Target, a response regulator from an unclassified Devosia species: MAAPNKRILVVEDEFMIAMHIEDTLGQLGHQVCLAADVGEARTYLDAGGIDLAIVDYHLQGSTTCGLVQRLNDLKVPFIVCSGTAGLEELGEAFQNSRFLAKPFTTDGLLAAVENAAANSH
Starting binder, a nanobody (single-domain antibody) of 118 residues: QVQLVESGGGLVQAGGSLRLSCAASRSLSRRYIMGWYRQAPGKQRELVADIQSSGNTVYADSVKGRFTIARDNAKNTAYLQMNSLKPEDTAVYYCNAREYGRGRKDLWGQGTQVTVSS

Computed backbone of the complex, before any changes:
């Protein structure tokens, strides 16, 4: 079942990774908000209408724990991306998150997004 | 070194239209996201719209359907068409160019006043 078009926040500081995600999701008709840091991500959250977030666990000089807490407060589903082997190696705030290991394939990305967008279970 | 020059602000009656322009003084790489922010008296600066070099656009919910952002990459210029203006759109509008990446700083214009009278 095809998911409805979504406004997706992508928080990733590596340009080529961010562009790949934007291109892949944009081809499906999703609107992608690209943020390279937490401040930019908060700007898009404040603008409203974010349906799903894809959040890199590490950004330069910080983690995304505070952003994840805000996503939970707003009840915005999210996917955590990390090069770390699994969720047990991440902070407590991330333990109930959907996870996408880096590096990921296009199919892996699409499956994670479709799963997150289709349900909240 | 790179400067953003805004134009097109002014006074307009409710229901009217204005078009803002923002030209960068030098060519910008495809990593730049251009956009418009606004700040009303006593409020925080907020995103209005932005546009990537790809043409992908984002709009704040408060302006969706009324404002259209466009970009001419060859001219390094972004445009904001503002239709069906309301008094709550009154603000100083700032052009922004944000280079995507770690630790990079935004470029900001000086701002242009938009005033919507009833």
């Amino acid at each position: 079942m095809a998911a409805p078009n979504k406004r997706i926040l992508v928080v990733e500081d590596e340009f080529m990774i961010a562009m790949h995600i934007e291109d892949t999701l944009g081809q499906l008709g999703h609107q992608v908000c690209l943020a390279a840091d937490v401040g930019e991500a908060r700007t898009y959250l404040d603008a409203g209408g974010i349906d799903l977030a894809i959040v890199d666990y590490h950004l330069q000089g910080s983690t995304t724990c505070g952003l994840v807490q805000r996503l939970n407060d707003l009840k915005v589903p999210f996917i955590v991306c990390s090069g770390t082997a699994g969720l047990e190696e991440l902070g407590e705030a991330f333990q109930n998150s959907r996870f996408l290991a880096k590096p990921f394939t296009t199919d892996g990305l699409l499956a994670a997004v479709e799963n997150a967008a289709a349900n909240s279970h | 070194q790179v400067q953003l020059v805004e134009s097109g602000g002014g006074l307009v009656q409710a229901g009217g239209s204005l078009r803002l322009s923002c030209a960068a003084s030098r060519s910008l790489s495809r990593r730049y996201i251009m956009g418009w922010y606004r700040q009303a008296p006593g409020k925080q600066r907020e995103l209005v719209a932005d546009i990537q070099s790809s043409g992908n656009t984002v709009y704040a919910d408060s302006v969706k359907g009324r404002f259209t952002i466009a970009r001419d990459n060859a001219k390094n210029t972004a445009y904001l068409q503002m239709n069906s203006l309301k008094p709550e759109d009154t603000a100083v509008y700032y052009c922004n160019a944000r280079e995507y990446g770690r630790g990079r700083k935004d470029l900001w214009g000086q701002g242009t006043q938009v005033t919507v009278s009833s």

Residues were numbered sequentially along each chain, so the binder's numbers are not those of an antibody numbering scheme. All structures, contacts and outcomes described here were computed by a structure prediction model rather than measured, and real binding may differ.

Response regulators are bacterial signalling proteins that are typically switched by phosphorylation of a conserved aspartate. The modelled site on this one combined a greasy patch with a ring of charge. Phe15 and Ala18 lay on a helix, Leu34 and Ala35 on a strand, and Ala36 in the loop that followed. Around them were the acidic residues Asp13, Glu14, Glu22 and Glu40, with Tyr44 on a helix at one side and the basic Arg7 on a strand.

The starting binder met this surface with all three of its variable loops (CDRs) and part of its framework. In CDR1, Arg30 and Arg31 packed on the target's Phe15. In CDR2, Asp50 hydrogen-bonded to Tyr44 and packed on it, Gln52 packed on Glu22 and Leu34, Asn56 hydrogen-bonded to Glu22, and Val58 packed on Gln31, Cys33 and Tyr44. The backbones of Thr57 and Tyr59 hydrogen-bonded to Gln31 and Arg7. In CDR3, Arg98 formed a salt bridge with Glu40, Arg102 formed salt bridges with Asp13 and Glu14, and Tyr100 covered the greasy patch while its side chain hydrogen-bonded to the backbones of Glu12 and Ala35. Framework residue Asp61 formed a salt bridge with the target's Arg7. This design was the first template; each variant below was built on the template current at that point.

The first variant carried p.Val58Thr in CDR2 with p.Arg98His and p.Arg102Tyr in CDR3, and the combination was a predicted loss for binding. The template was retained. Val58 had packed on the target's Gln31, Cys33 and Tyr44, whereas Thr58 kept only Tyr44. Arg98 had bridged to Glu40 and hydrogen-bonded to Tyr44 and the Leu34 backbone; His98 made only slight contact with Glu40. Arg102 lost its salt bridges to Asp13 and Glu14 on becoming tyrosine, which packed on Gln60 alone. Gln52 gained hydrogen bonds to Glu22 and the Leu34 backbone, but the backbone bonds of Thr57 and Tyr59 disappeared. Loss of positive charge opposite an acidic surface may have contributed, although the three replacements could not be separated.

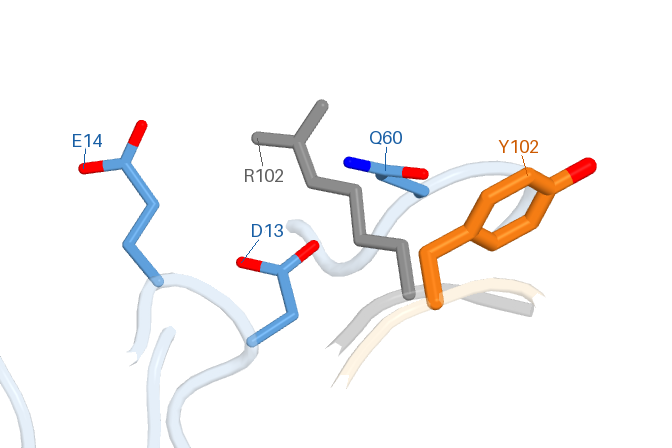
p.Arg102Tyr near target residues Asp13, Glu14 and Gln60, with the old side chain in gray, the new one in orange and the target's residues in blue. Throughout, dashed lines are the polar contacts of just the one model drawn; the text follows the consensus of the predictions, so the two can differ.

The next variant carried p.Gln52Tyr, in the middle of CDR2. In silico, this replacement should raise affinity for the target, and it became part of the template. Gln52 had packed on the target's Glu22 and Leu34. Tyr52 still packed on Leu34 and added side-chain hydrogen bonds to the Leu34 backbone and to Tyr44. Asp50 no longer packed on Tyr44, though its hydrogen bond there remained. A plausible reason for the gain is that tyrosine offered both an aromatic face for the greasy strand and a hydroxyl for polar partners.

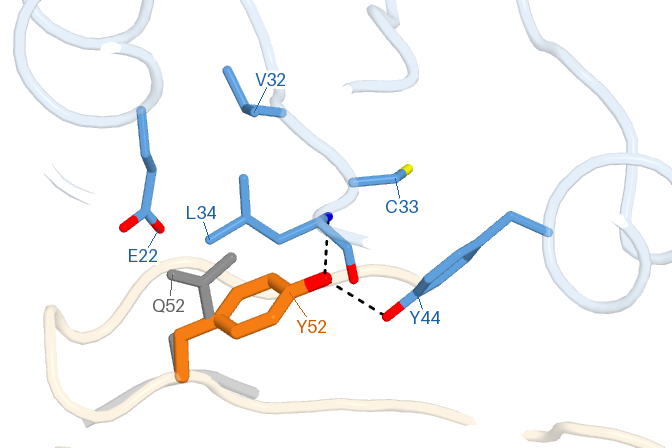
p.Gln52Tyr near target residues Glu22, Val32, Cys33, Leu34 and Tyr44.

The variant p.Gly101Ile altered the residue beside Tyr100 in CDR3. The replacement was predicted to strongly disfavor complex formation, so the template stood. Gly101 had made only slight contact with the target's Asp13 and Ala36, and Ile101 made no lasting contact at all. The small contact lost does not account for so large an effect. One possibility is that a bulky side chain was poorly accommodated where glycine had none.

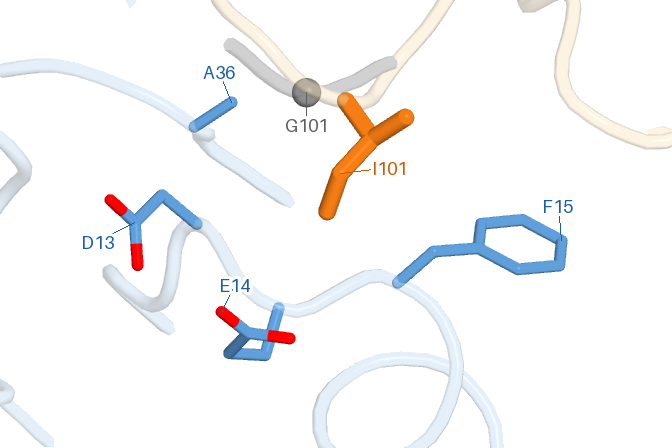
p.Gly101Ile near target residues Asp13, Glu14, Phe15 and Ala36.

The variant p.Tyr52Arg returned to the centre of CDR2. By the model's reckoning, it was about as good a binder as the template, which was left unchanged. Tyr52 had packed on the target's Leu34 and hydrogen-bonded to the Leu34 backbone and Tyr44. Arg52 kept the packing but exchanged those hydrogen bonds for a salt bridge with Glu22. Asp50 regained its packing on Tyr44, while Ser54 lost a hydrogen bond to Glu22 and Asn56 lost one to the Val32 backbone. The new attraction between opposite charges may roughly have paid for the polar contacts given up.

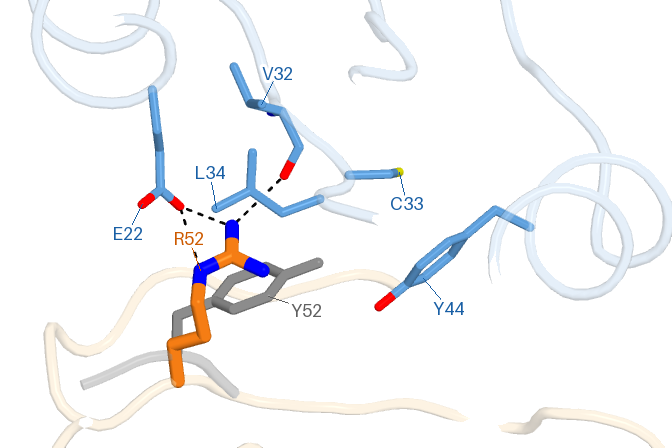
p.Tyr52Arg near target residues Glu22, Val32, Cys33, Leu34 and Tyr44.

The variant p.Arg31Val, p.Tyr52Val, p.Val58Trp combined one CDR1 replacement with two in CDR2. Judged against the template, its predicted hold on the target was far looser, and none of the three was kept. In the template, Arg31 packed on the target's Phe15, Tyr52 packed on Leu34 and hydrogen-bonded to its backbone and to Tyr44, and Val58 packed on Cys33 and Tyr44. The model could not place the variant reliably on the target, so no new contacts can be read from it. Valine at position 52 could not have made tyrosine's side-chain hydrogen bonds, and tryptophan at 58 was much larger than the valine it replaced, but the share of each replacement is unknown.

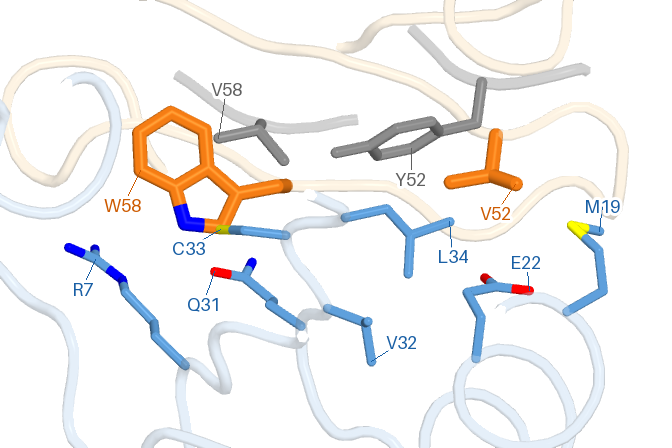
p.Val58Trp and p.Tyr52Val near target residues Arg7, Met19, Glu22, Gln31, Val32, Cys33 and Leu34.

The variant p.Arg98Leu, p.Tyr100Arg, p.Gly101Asp changed three CDR3 residues. It should bind the target far less tightly than the template, which was therefore kept. Arg98 had bridged to the target's Glu40 and hydrogen-bonded to Tyr44. Tyr100 had packed on Phe15, Ala18, Leu34, Ala35 and Ala36, with hydrogen bonds to the backbones of Glu12 and Ala35, and Gly101 had only grazed Asp13 and Ala36. Again the model gave no trustworthy placement, leaving the new contacts undefined. The replacements removed a charge that suited Glu40, put a charged residue where an aromatic ring had covered the greasy patch, and placed a negative charge near Asp13. Any of these could have been harmful, and the combination does not show which mattered most.

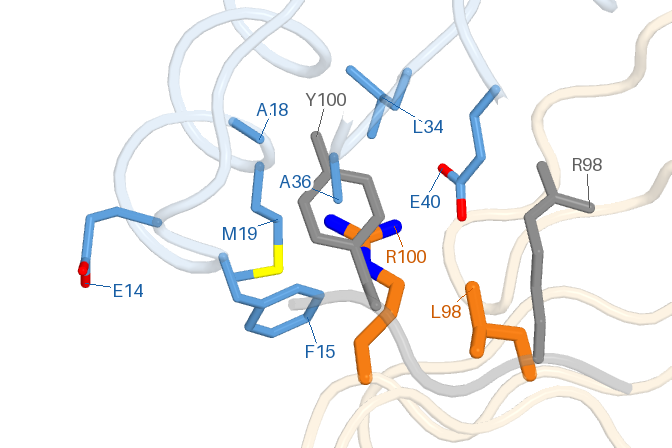
p.Tyr100Arg and p.Arg98Leu, laid onto the earlier design's pose, near target residues Glu14, Phe15, Ala18, Met19, Leu34, Ala36 and Glu40.

The variant p.Arg98Pro tested position 98 alone. It was a predicted loss for binding, and Arg98 stayed in the template. The arginine's salt bridge with the target's Glu40 and its hydrogen bond to Tyr44 vanished, and Pro98 made no lasting contact in their place. Neighbouring contacts shifted: Tyr32 packed on Phe15, Tyr37 on Thr43 and Tyr100 on Asp13, while Arg30 and Arg31 left Phe15 and Leu47 left Thr43. The simplest inference is that uncharged proline could not replace arginine's attraction to the acidic Glu40.

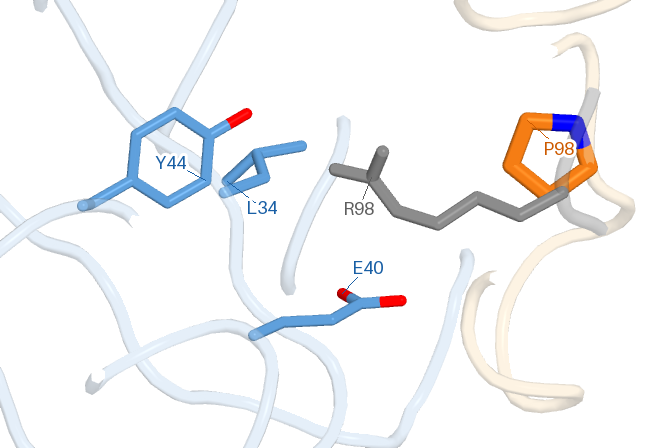
p.Arg98Pro near target residues Leu34, Glu40 and Tyr44.

The variant p.Tyr52Trp exchanged one aromatic residue for a larger one in CDR2. In silico, it should lower affinity for the target, and Tyr52 was retained. Trp52 packed on the target's Leu34, as tyrosine had, and also on Tyr44. It made neither of tyrosine's hydrogen bonds, to the Leu34 backbone and to Tyr44. Additional aromatic packing apparently did not make up for the lost polar contacts.

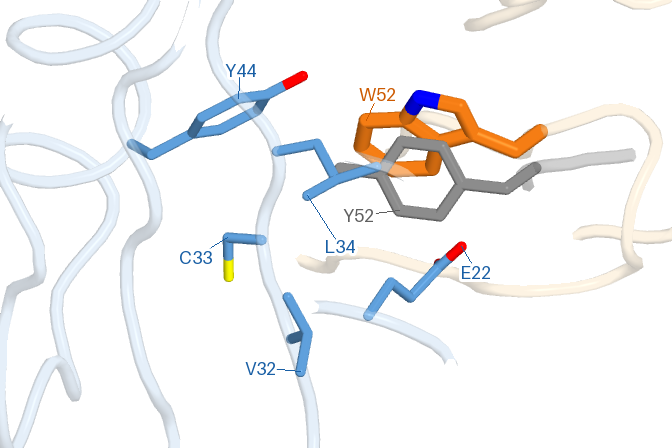
p.Tyr52Trp near target residues Glu22, Val32, Cys33, Leu34 and Tyr44.

The variant p.Tyr100Trp made the same kind of exchange at the centre of CDR3. The replacement was predicted to strongly disfavor complex formation, and the template kept Tyr100. Trp100 still packed on the target's Phe15, Ala18, Leu34, Ala35 and Ala36, and added Glu12, but tyrosine's hydrogen bonds to the backbones of Glu12 and Ala35 were gone. Elsewhere, Tyr52 gained a hydrogen bond to the Val32 backbone, Asn56 lost its own bond there, and Leu47 no longer packed on Thr43. With the greasy contacts intact, the missing hydrogen bonds are a likely part of the explanation, though perhaps not all of it.

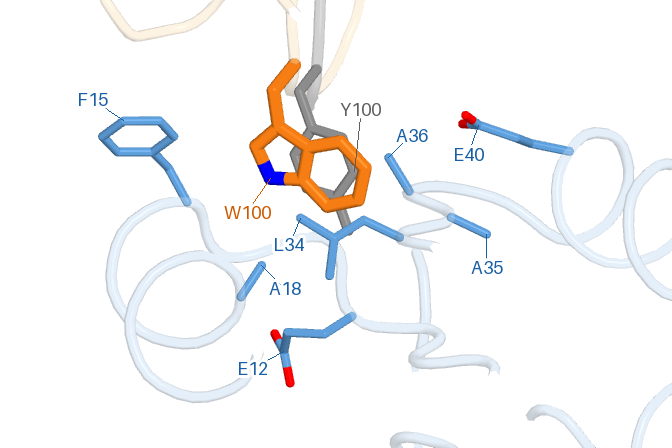
p.Tyr100Trp near target residues Glu12, Phe15, Ala18, Leu34, Ala35, Ala36 and Glu40.

The variant p.Thr57Ala changed a residue near the end of CDR2. By the model's reckoning, it was a stronger binder than the template, and alanine was carried forward. Thr57 had made only slight contact with the target's Gln31, and Ala57 made no lasting contact. Nearby, Asp50 now packed on Tyr44 and Asn56 on Glu22. The replacement gave up little at the interface, but the contacts do not establish why these neighbours settled better or whether they produced the gain.

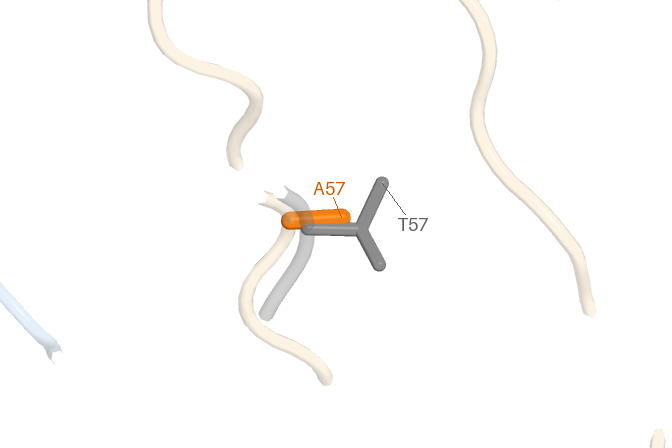
p.Thr57Ala, with no target residue close enough to be drawn.

The variant p.Asn56His tested the neighbouring CDR2 position. Judged against the template, its predicted hold on the target was looser, and Asn56 was kept. Asparagine had hydrogen-bonded to the target's Glu22 and to the Val32 backbone while packing on Glu22. His56 kept the Glu22 contacts and added packing on Gly26, but lost the bond to the Val32 backbone. Asp61 also stopped packing on Gly48. The larger histidine ring may have been less able than the compact asparagine to serve both polar partners.

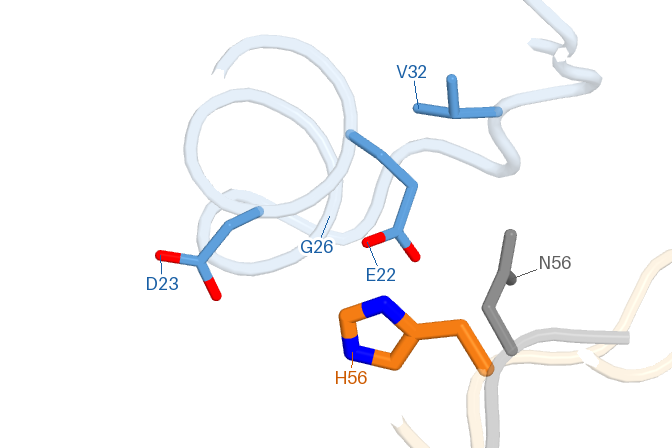
p.Asn56His near target residues Glu22, Asp23, Gly26 and Val32.

The variant p.Tyr100Trp was then built on the template that now contained Ala57. It should bind the target far less tightly than that template, so Tyr100 remained. Trp100 packed on the target's Phe15, Ala18, Leu34 and Ala36, but no longer on Ala35, and both of tyrosine's hydrogen bonds, to the backbones of Glu12 and Ala35, were missing. As before on the earlier template, greasy packing without a polar anchor appeared insufficient.

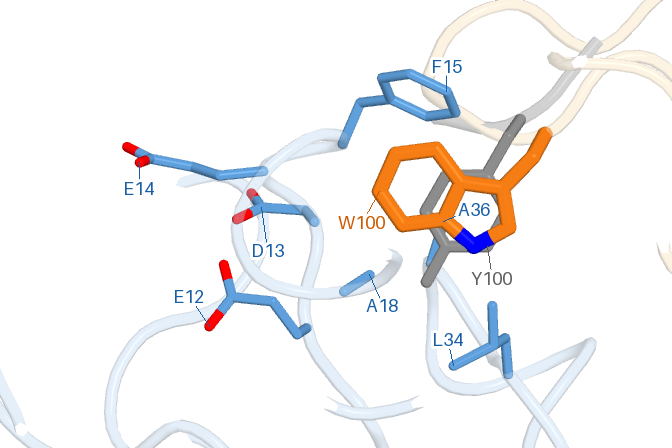
p.Tyr100Trp, on the template with Ala57, near target residues Glu12, Asp13, Glu14, Phe15, Ala18, Leu34 and Ala36.

The variant p.Tyr52Val tested valine at position 52 without other replacements. It was a predicted loss for binding, and the template was unchanged. Tyrosine's packing on the target's Leu34 and its hydrogen bonds to the Leu34 backbone and Tyr44 gave way to slight contact with Glu22 and Leu34. Arg98 partly filled in, with a hydrogen bond to the Leu34 backbone and packing on Tyr44. Valine was probably too small, and lacked the polar group, to do tyrosine's work.

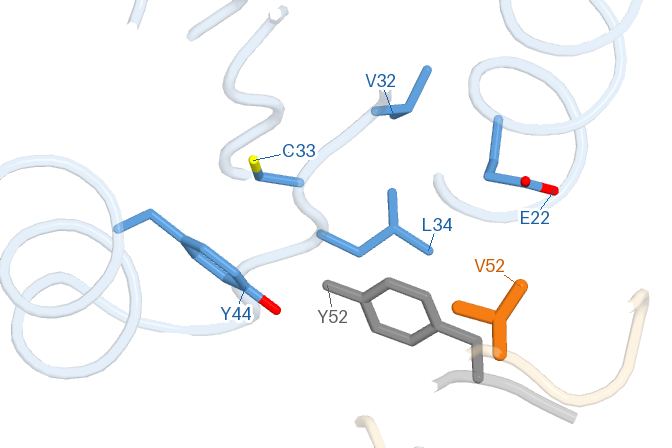
p.Tyr52Val near target residues Glu22, Val32, Cys33, Leu34 and Tyr44.

The variant p.Asp50Ser shortened an acidic side chain at the start of CDR2. In silico, it should greatly lower affinity for the target, and Asp50 was retained. Aspartate had hydrogen-bonded to the target's Tyr44 and packed on it, whereas Ser50 made no lasting contact. The loss spread: Leu47 stopped packing on Tyr44, Tyr52 lost its hydrogen bond to the same residue, and Asn56 no longer packed on Glu22. The smaller, uncharged serine seemingly could not replace aspartate as a partner for Tyr44.

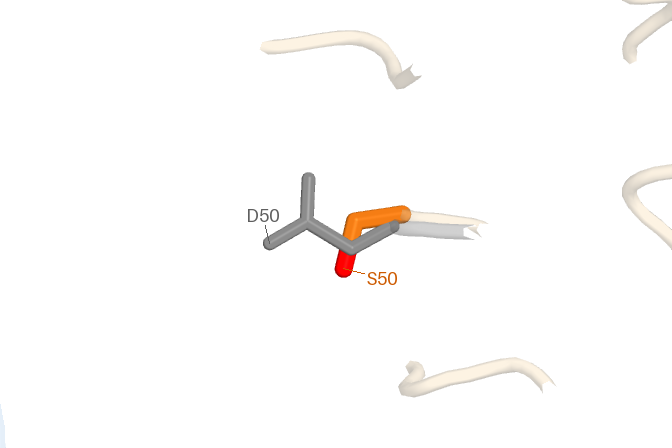
p.Asp50Ser, with the old binder laid onto the new pose and no target residue close enough to be drawn.

The variant p.Arg31Val, p.Tyr59Asp, p.Arg104His spread its replacements over all three CDRs. The combination was predicted to strongly disfavor complex formation, and none of it entered the template. Arg31's packing on the target's Phe15 and the backbone hydrogen bond from Tyr59 to Arg7 were both lost, with no lasting contact from Val31 or Asp59. His104 did gain a hydrogen bond to Glu40, where Arg104 had made no lasting contact, and Tyr32 packed on Leu34. However, Arg98 lost its bond to Tyr44, and Tyr100 lost its packing on Ala35 and its bond to that backbone. The new histidine contact evidently did not offset the wider losses, whose individual causes remain unresolved.

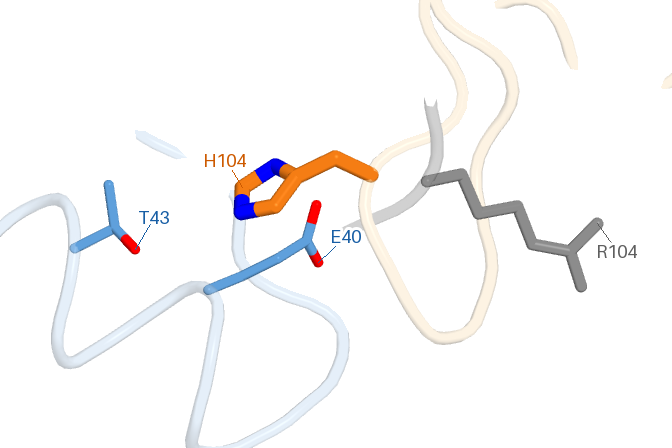
p.Arg104His, with the old binder laid onto the new pose, near target residues Glu40 and Thr43.

The variant p.Tyr100Trp, p.Arg104His, p.Asp106Gly combined three CDR3 replacements. By the model's reckoning, it was a stronger binder than the template, and all three were carried forward. Trp100 packed on the target's Phe15, Ala18, Leu34, Ala35 and Ala36, as Tyr100 had. The former hydrogen bonds to the Glu12 and Ala35 backbones were replaced by one to the Asp13 backbone. Positions 104 and 106 made no lasting contact before or after. Since p.Tyr100Trp alone had fared far worse on this same template, the accompanying replacements must have mattered in the prediction. They may have helped the loop accommodate tryptophan, but the contacts do not show how, or whether both were needed.

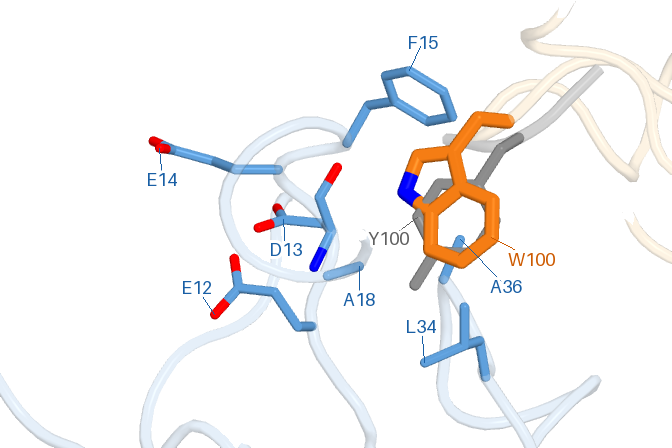
p.Tyr100Trp, from the variant also carrying p.Arg104His and p.Asp106Gly, near target residues Glu12, Asp13, Glu14, Phe15, Ala18, Leu34 and Ala36.

The variant p.Asp50Gly, p.Ser54Glu, p.Tyr59Phe made three replacements in CDR2. Judged against the template, its predicted hold on the target was far looser, and the template stood. Asp50 had hydrogen-bonded to the target's Tyr44 and packed on it, Ser54 had hydrogen-bonded to Glu22, and the backbone of Tyr59 had hydrogen-bonded to Arg7. The model did not settle on a dependable placement, so the new contacts are unknown. Glycine removed the side chain that had met Tyr44, and glutamate put a negative charge near the target's acidic Glu22. Either could have hurt, but their effects were not isolated.

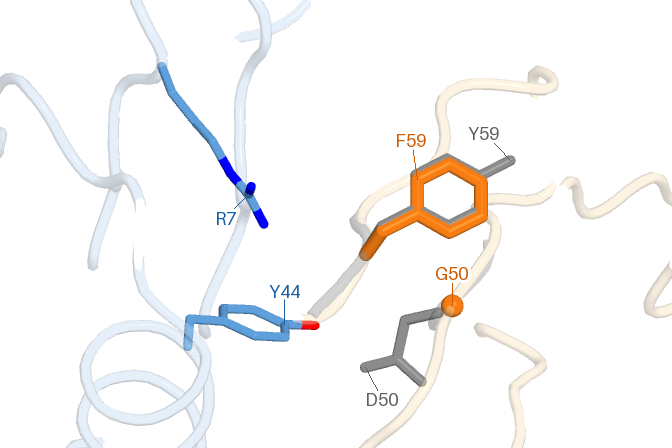
p.Asp50Gly and p.Tyr59Phe, laid onto the earlier design's pose, near target residues Arg7 and Tyr44.

The variant p.Tyr52Leu put a greasy, non-aromatic side chain at position 52. It should bind the target far less tightly than the template, and Tyr52 was kept. Leu52 packed on the target's Glu22 and Leu34, but made neither of tyrosine's hydrogen bonds, to the Leu34 backbone and to Tyr44. Leucine could supply greasy contact but had no polar side-chain group to replace them.

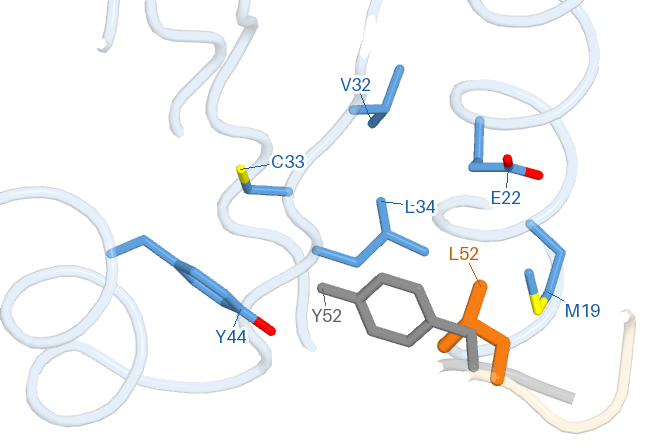
p.Tyr52Leu near target residues Met19, Glu22, Val32, Cys33, Leu34 and Tyr44.

The best design overall was therefore the template carrying p.Gln52Tyr, p.Thr57Ala, p.Tyr100Trp, p.Arg104His and p.Asp106Gly, predicted to be a far stronger binder than the starting nanobody: QVQLVESGGGLVQAGGSLRLSCAASRSLSRRYIMGWYRQAPGKQRELVADIYSSGNAVYADSVKGRFTIARDNAKNTAYLQMNSLKPEDTAVYYCNAREWGRGHKGLWGQGTQVTVSS

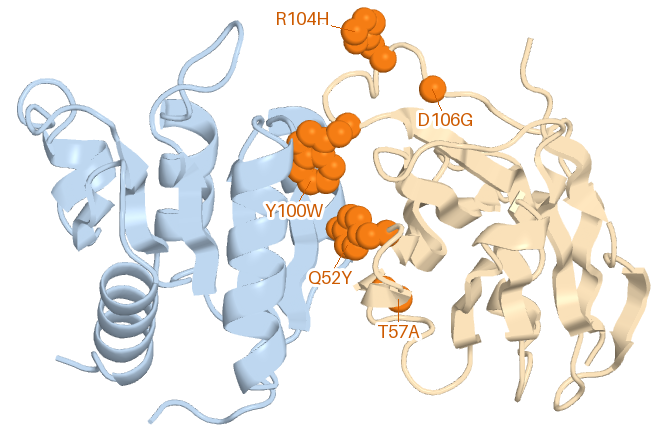
The whole final complex, with the target in pale blue, the binder in pale orange and the side chains that differ from the start as orange spheres.

Taken together, the predictions favored a binder that covered the target's greasy patch with aromatic residues while satisfying the polar and acidic groups around it. At position 100, a large aromatic side chain suited Phe15, Ala18, Leu34 and the neighbouring alanines. Tryptophan was favored only alongside p.Arg104His and p.Asp106Gly; without them, tyrosine was preferred. At position 52, tyrosine was the best supported choice because it combined packing on Leu34 with hydrogen bonds. Arginine was a near equal, probably through Glu22, while tryptophan, valine and leucine all fell short.

Position 50 favored aspartate facing Tyr44, and position 56 favored asparagine, which reached both Glu22 and the Val32 backbone. Position 98 favored arginine opposite Glu40: proline alone was worse, and histidine and leucine appeared only in combinations that also failed to improve the prediction. Alanine was preferred to threonine at position 57, for reasons the contacts left open. Asp61, never varied, kept its salt bridge with Arg7 and is a sensible residue to preserve.

The predictions advised against bulk at position 101, where isoleucine alone was strongly unfavorable, and against giving up side-chain hydrogen bonds for greasy contact alone. Added negative charge near Asp13 or Glu22 also looks risky, though it was tried only in combinations. The same caution applies to Arg31, Val58, Tyr59 and Arg102, whose replacements were never tested singly; keeping them is reasonable, but their individual importance remains unproven.